# Mutating a nanobody against a DUF4178 domain-containing protein

The target is an Acinetobacter DUF4178 domain-containing protein.

Target sequence: MQEELLLLEQGYKLVYDLKDWLINKHYDIELTHKITLDTNSIGGLKGNYGLYATDEWWRNIDNGNIETYVTSGTIIGLNEENTFMETNKVTTIKLDNEEREIYGGVDFTNEEIEIRYRNLFKIGNKIVTFYVLDKLKEDDTWNDIIEGRLGILPLVNKIYIKDY

Starting nanobody, numbered sequentially like the target: QVQLVESGGGLVRPGGSLRLSCAASGSTIDSYAMGWYRQAPGKQRELVARISFLRNTKYADSVKGRFTISRDNAKNAVYLQMNSLKPEDTAVYYCNAVTMTKDPEEYWGQGTQVTVSS

This is the structural model for those sequences.
């Protein structure tokens, strides 16, 4: 909260908000719930903080019961996929600690957001990503965002970009 | 009962690009973990990229920043965009689907050849 206000004062713009993105994603959310609740499934979210994207889940984020994680860095690559009906951008981000890059750290498939903010997704711009760290049923799986952490799914919650 | 068919392979010069497609039939891929693997002659098959049904991705270190996996569940398809190709990327590339159950089922495509050569 306070961290986000500082970003806005520094000229960052909010270009992705998970809550907004999920408004029309009822099928995807229900699929996530089905897999969490299916005792035969070994994949999916554990449900420790409530079912994904429910009021309980959001309350646990707001109350600080779900761990969060923040990355900051510079966009150093843009990969475009042109399908017949849409263009998707996947970014490569050099983290500020310089020894590590995140690939696919921004999946930007919402056409409305892409059209509105496309000029901000360019090489050299600063980017800050806020993650929520939910738990996977598979507790030995790795992720590309947080080295050495197993069994978590870093879910992108918010993305801020500053034109440099 | 998922059938996977790869396409888009070919011969390309170093530094070039290719886009691989994997068309799925027989069942939807919505709840599958999907991946691309490759096998060069005399080597073991290795993971190139994987994408979960939640769209979280993983990449082999050798391809990070150059390759991008994506999925389009509405078209029942998975893609691999390969940029800045190198001779060491030469291999047969296979699409893979895995059920996320206690008794998992794996499905493989027939493979598509990618050759990176001057």
């Amino acid at each position: 909260m306070q961290e986000e206000l500082l970003l806005l004062e520094q000229g960052y713009k909010l270009v992705y908000d998970l809550k907004d993105w999920l408004i029309n994603k009822h099928y995807d959310i229900e699929l996530t719930h089905k897999i969490t609740l299916d005792t035969n499934s070994i994949g999916g979210l554990k449900g420790n903080y409530g079912l994904y994207a429910t009021d309980e889940w959001w309350r646990n984020i707001d109350n600080g019961n779900i761990e969060t994680y923040v990355t900051s860095g510079t966009i150093i690559g843009l990969n475009e996929e042109n399908t017949f009906m849409e263009t998707n951008k996947v970014t490569t981000i050099k983290l500020d600690n310089e020894e590590r890059e995140i690939y696919g750290g921004v999946d930007f498939t919402n056409e409305e957001i892409e059209i509105r903010y496309r000029n901000l997704f360019k090489i050299g711009n600063k980017i800050v990503t806020f993650y929520v760290l939910d738990k996977l049923k598979e507790d030995d799986t790795w992720n590309d965002i947080i080295e050495g952490r197993l069994g978590i799914l870093p879910l992108v919650n918010k993305i801020y970009i500053k034109d440099y | 009962q998922v059938q996977l068919v790869e396409s888009g392979g070919g011969l390309v010069r170093p530094g070039g690009s290719l886009r691989l497609s994997c068309a799925a039939s027989g069942s939807t891929i919505d709840s599958y973990a999907m991946g691309w693997y490759r096998q060069a002659p005399g080597k073991q098959r290795e993971l190139v990229a994987r994408i979960s049904f939640l769209r979280n991705t993983k990449y082999a270190d050798s391809v990070k920043g150059r390759f991008t996996i994506s999925r389009d569940n509405a078209k029942n398809a998975v893609y691999l965009q390969m940029n800045s190709l190198k001779p060491e990327d030469t291999a047969v590339y296979y699409c893979n689907a895995v059920t996320m159950t206690k008794d998992p089922e794996e499905y493989w495509g027939q493979g598509t050849q990618v050759t990176v050569s001057s």

All structures and effects on binding are computed, not measured.

## T57Q+T101L+P104E

The binder with T57Q+T101L+P104E is predicted to bind far more tightly than the starting design. In CDR3, L101 packs against the target's helical K34 and I35, whereas threonine only grazed a loop, and E104 reaches target I42, whereas proline had no steady partner. Q57 in CDR2 stays peripheral. The new packing probably outweighs CDR3's lost hydrogen bonds to the target backbone, though no single mutation can take the credit. This variant becomes the reference.

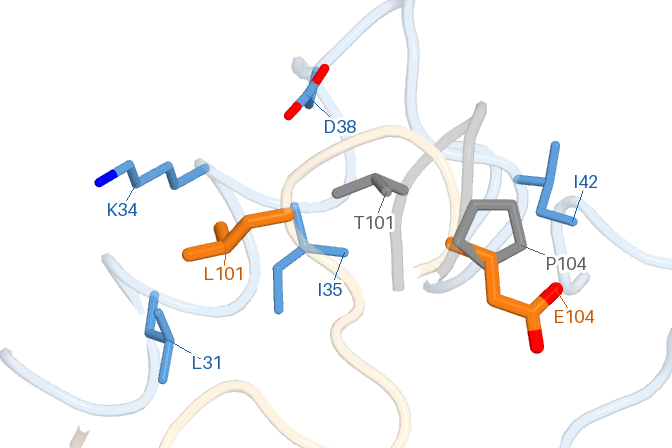
T101L and P104E near target K34, I35 and I42, with the old binder overlaid on the new pose (old side chains gray, new orange, target blue). In every panel, a dashed line is a polar contact in that particular model; the text follows the consensus of the predictions, so the two can differ.

## I51A+Y59N

Introduced into CDR2, I51A+Y59N gives a much lower predicted affinity. In the reference, Y59 lies against target Y103 and I51 brushes target W142. The variant cannot be placed reliably, so lost aromatic packing or a loosened CDR2 is only a guess.

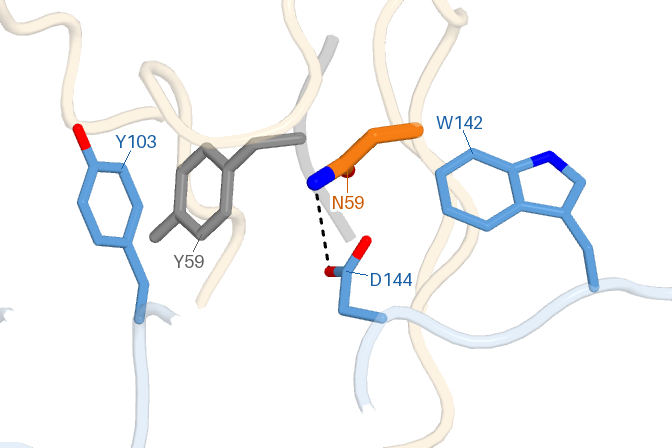
Y59N beside target Y103, W142 and D144.

## S31A+A33N+F53Y

All told, the S31A+A33N+F53Y variant is predicted to bind more strongly. Y53 keeps the ring's packing against target T32, I35 and G44 and adds a hydrogen bond to the target's L45 backbone. In CDR1, A31 and N33 retain their predecessors' partners, target L31 and W142. The added hydroxyl plausibly contributes, and all three mutations enter the reference.

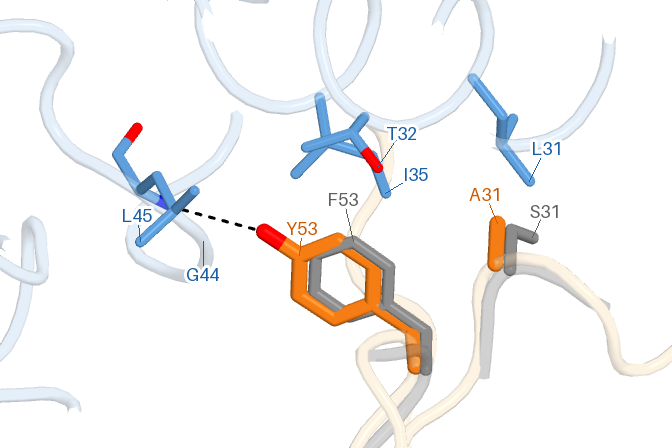
F53Y and S31A with target L31, T32, I35 and L45.

## N56F+Q57F+L101T

In the predictions, N56F+Q57F+L101T seems to hurt binding badly. F56 loses asparagine's contact with target W142 and its hydrogen bond to the target's P154 backbone, while F57 settles against target G104 and G105. T101 abandons the target helix. CDR3 regains backbone hydrogen bonds, but these apparently do not compensate.

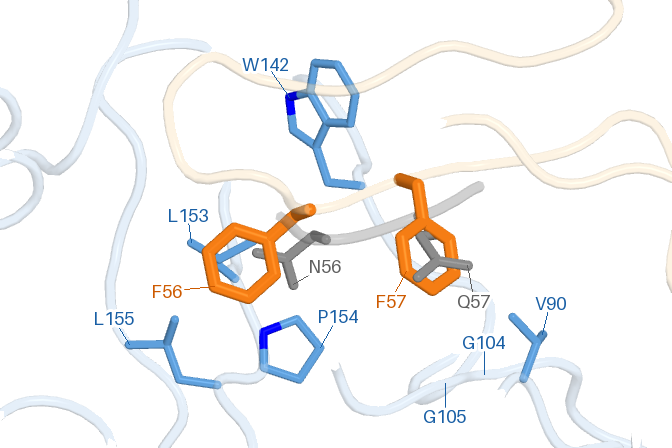
N56F and Q57F among target G104, G105, W142 and P154.

## N33G+R55G+L101T

N33G+R55G+L101T is computed to be strongly destabilizing for binding. G33 only skims target W142, G55 forfeits arginine's salt bridges to target E86 and D107, and T101 again leaves target K34 and I35. The pose shifts, perhaps because all three CDRs lose support together.

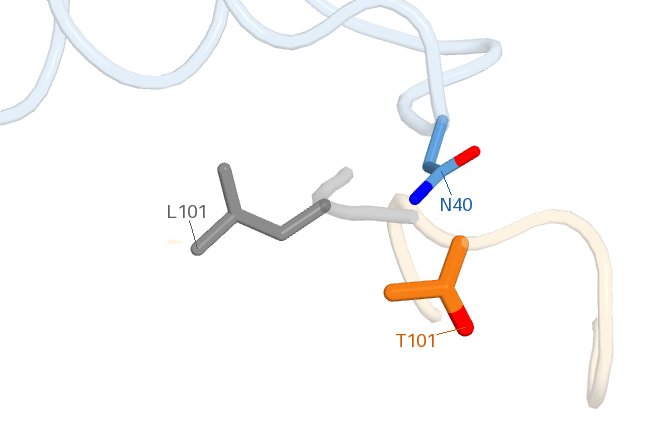
L101T near target N40, with the old binder overlaid on the new pose.

## D30N+T99D

With D30N+T99D, predicted target engagement improves. D30 hydrogen-bonded to target Y27; N30 bonds to target D28 instead and packs against both Y27 and L31. A neutral amide presumably suits that acidic neighbor better than a carboxylate does. Position 99 has no lasting contact before or after, so its role is unclear. This is the new reference, in which binder R55 rests on target W21.

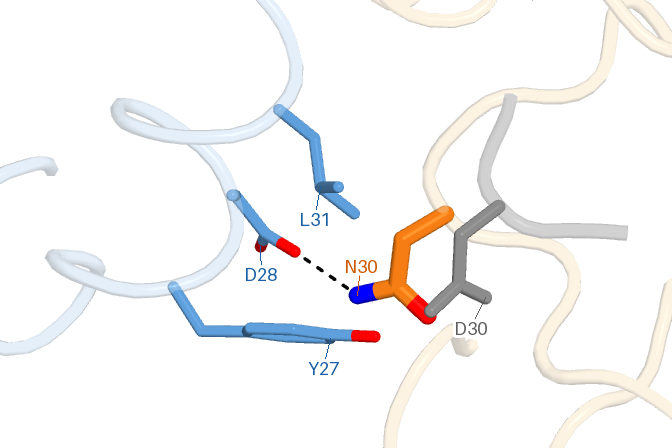
D30N with target Y27, D28 and L31.

## N30L+A31D

The binder with N30L+A31D is expected to bind far less tightly than the reference. L30 keeps the packing but cannot hydrogen-bond to target D28. D31 loses alanine's contact with target L31, probably because a charge is unwelcome on this hydrophobic helix face.

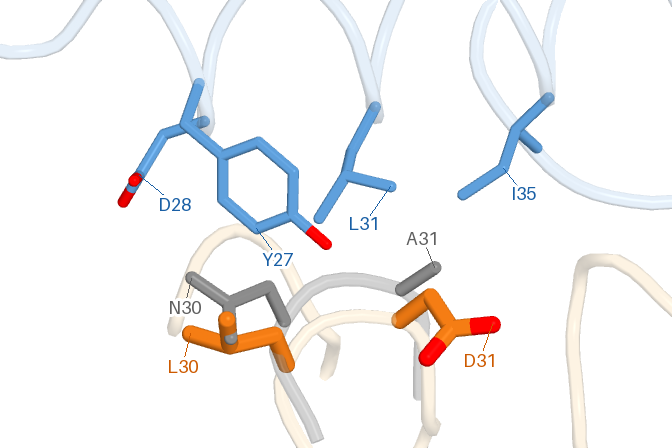
N30L and A31D beside target Y27, D28, L31 and I35.

## L54E+R55Y+E104T

Introducing L54E+R55Y+E104T severely compromises predicted affinity. No dependable pose emerges, so I can only reason from the reference. There, L54 nestles among target L45, Y52, L153 and L155, where a carboxylate would likely be costly. Threonine may also be too short to reproduce E104's hydrogen bonds to target S41, I42 and G43. The part played by R55Y cannot be separated.

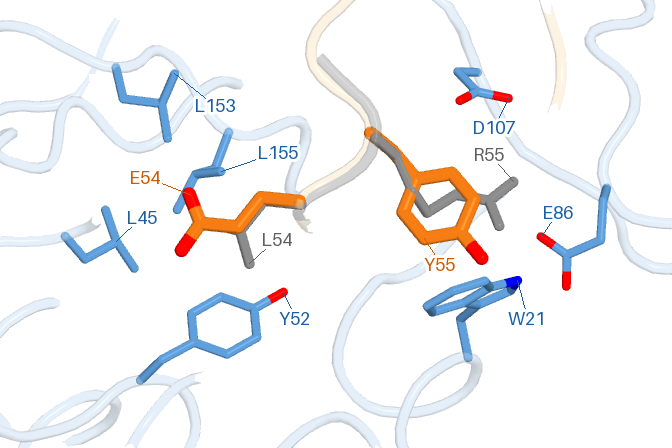
L54E and R55Y overlaid on the earlier pose, near target W21, L45, Y52 and L153.

## R55Y+K58W

Overall, the R55Y+K58W variant is predicted to bind about as well as the reference. Y55 takes over arginine's packing against target W21. W58 keeps contact with target W142 but gives up lysine's salt bridge to target D144 and hydrogen bond to the T141 backbone. Binder R50 now bonds to that backbone, which may compensate. Neither mutation is kept.

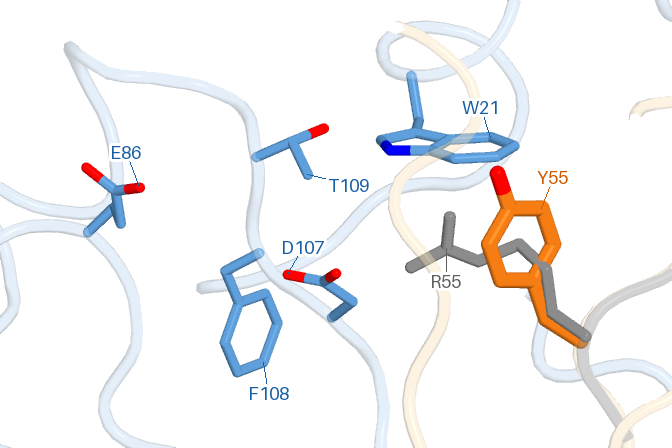
R55Y near target W21, E86 and D107.

## L54R+Q57T

L54R+Q57T appears to harm modelled binding greatly. R54 packs against and hydrogen-bonds to target Y52 but loses the surrounding leucines, and binder N30 comes off the target helix. Position 57 touches only lightly either way. Taken with L54E, this suggests that the pocket dislikes either charge.

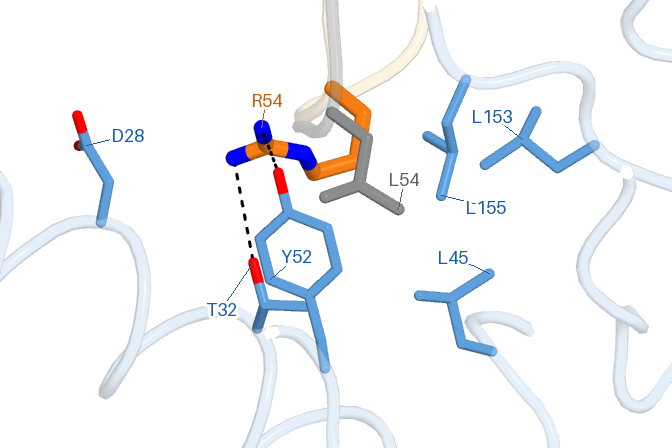
L54R among target L45, Y52, L153 and L155.

## R55G+N56F

R55G+N56F is predicted to destabilize the complex greatly. Glycine leaves target W21 without its partner. F56 lies along target L153, P154 and L155, but again gives up W142 and the backbone hydrogen bond. The extra hydrophobic surface seems insufficient to cover these losses.

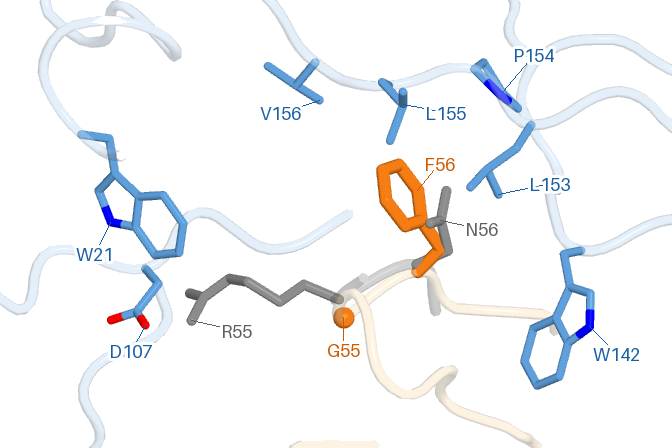
N56F and R55G with target W21, W142, L153 and P154.

## N30S+A31I+Y53V

With N30S+A31I+Y53V, computed engagement falls far below the reference. V53 holds none of tyrosine's contacts, and S30 loses the bond to target D28 and merely grazes Y27 and L31. I31 still meets target L31. The shorter side chains at 30 and 53 probably cannot span the gap.

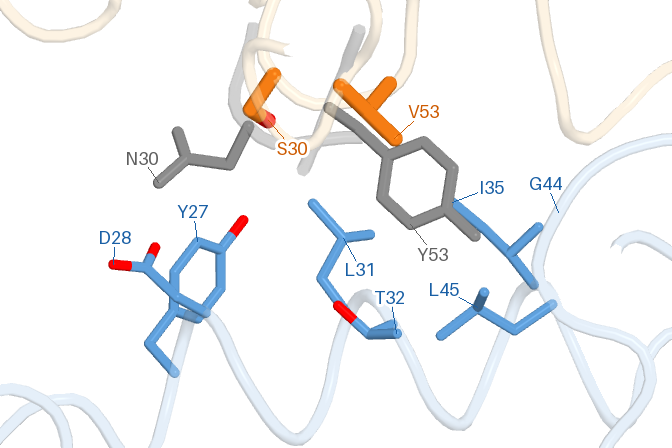
Y53V and N30S near target Y27, D28, T32, I35 and L45.

## S52T+N56Y

The binder with S52T+N56Y is predicted to bind less tightly than the reference. Y56 packs broadly and hydrogen-bonds to the backbone of target P154, L155 and V156, yet both mutated positions lose target W142. I infer that the fit around this tryptophan matters more than the added contacts.

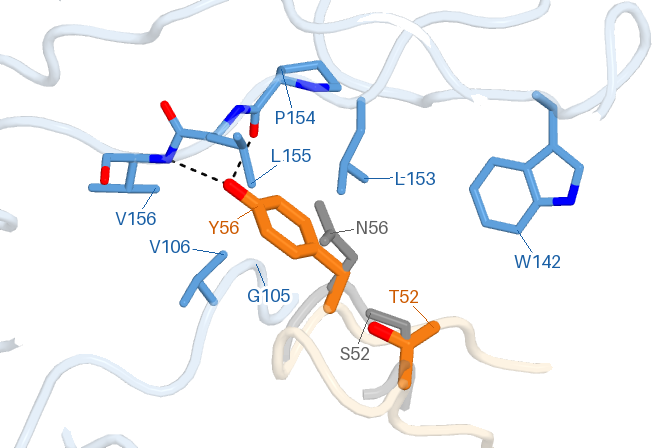
N56Y and S52T with target W142, P154, L155 and V156.

## S52R+R55L

Placed in CDR2, S52R+R55L sharply reduces predicted affinity. In the reference, S52 sits against target W142 and R55 against target W21. Arginine may be too bulky for the serine's space, but without a trustworthy pose the contacts cannot settle this.

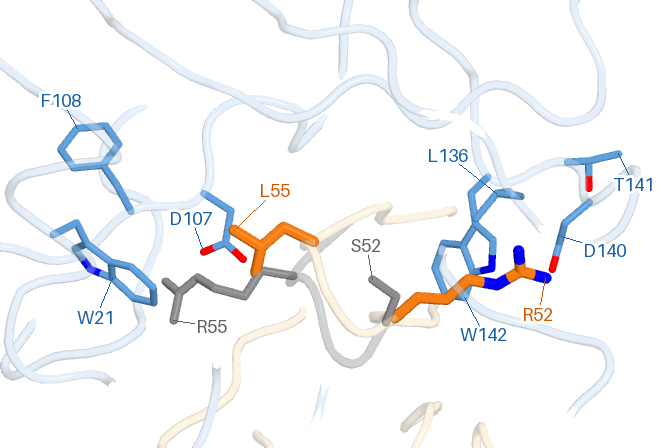
R55L and S52R overlaid on the earlier pose, near target W21 and W142.

## N33G+R55G+Q57T

On balance, the N33G+R55G+Q57T variant is expected to bind more weakly. G33 loosens the contact with target W142 and G55 loses target W21. T57 gains a main-chain hydrogen bond to target D144, which glutamine only brushed, but this apparently does not repay the missing packing.

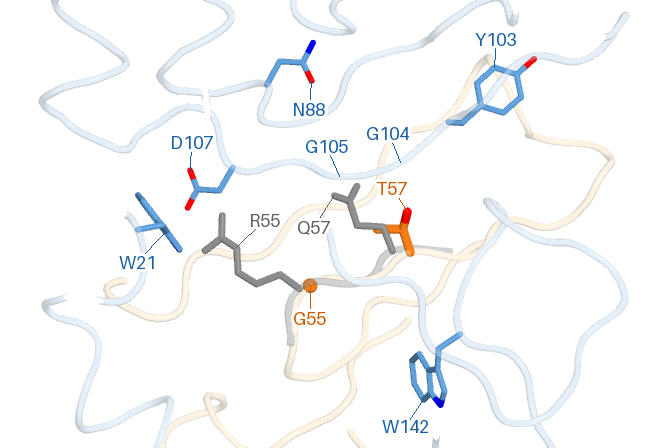
Q57T and R55G near target W21, N88, D107 and W142.

## A31L+L101I

A31L+L101I seems to hurt predicted binding badly. The binder's new leucine touches target I35 as well as target L31, and I101 keeps the contacts with target K34 and I35, so local packing does not explain the drop. Elsewhere, binder N30 loses target Y27 and binder E104 its bond to target S41, hinting that the altered shapes displace their neighbors.

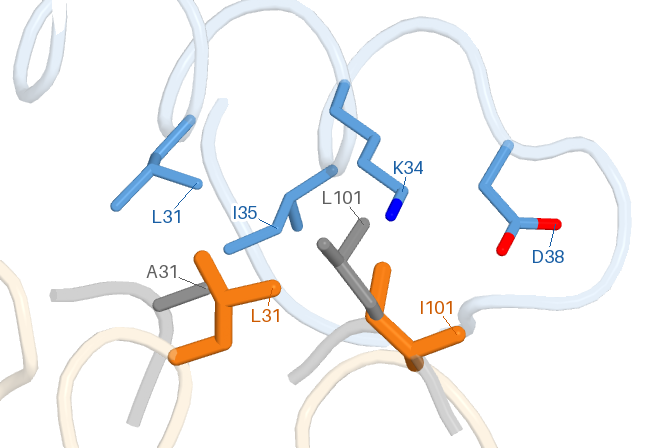
L101I and A31L against target L31, K34 and I35.

## The final design and what the target wants

The best design combines T57Q+T101L+P104E, S31A+A33N+F53Y and D30N+T99D. It is predicted to bind far better than the start, with a confidently modelled interface.

Final sequence: QVQLVESGGGLVRPGGSLRLSCAASGSTINAYNMGWYRQAPGKQRELVARISYLRNQKYADSVKGRFTISRDNAKNAVYLQMNSLKPEDTAVYYCNAVDMLKDEEEYWGQGTQVTVSS

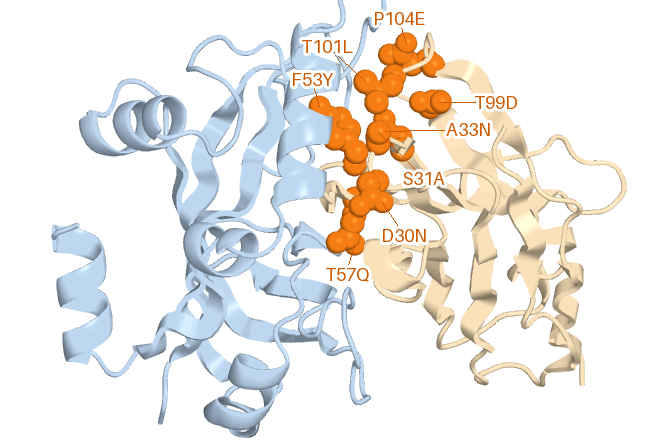
The final complex, with the target pale blue, the binder pale orange and side chains that differ from the start as orange spheres.

Because mutations always came in groups, preferences at single positions are inferences. Along the target helix from Y27 to I35, the predictions favor a binder with a neutral amide at 30, a small alanine at 31, tyrosine at 53 and leucine at 101. Nearby, they favor leucine at 54 for the target's hydrophobic pocket and glutamate at 104 for its S41 to G43 loop.

Around target W142, they favor the binder's compact polar N33, S52 and N56, flanked by R50 and K58. Position 55 seems to need a side chain large enough to reach target W21, and tyrosine there is tolerated alongside tryptophan at 58.

The predictions disfavor variants with charge at 31 or 54, glycine at 33 or 55, added bulk at 31 or 52, aromatics at 56, or beta-branched residues at 53 or 101. Extra contacts elsewhere do not appear to make up for disturbing the helix, the pocket or the tryptophan.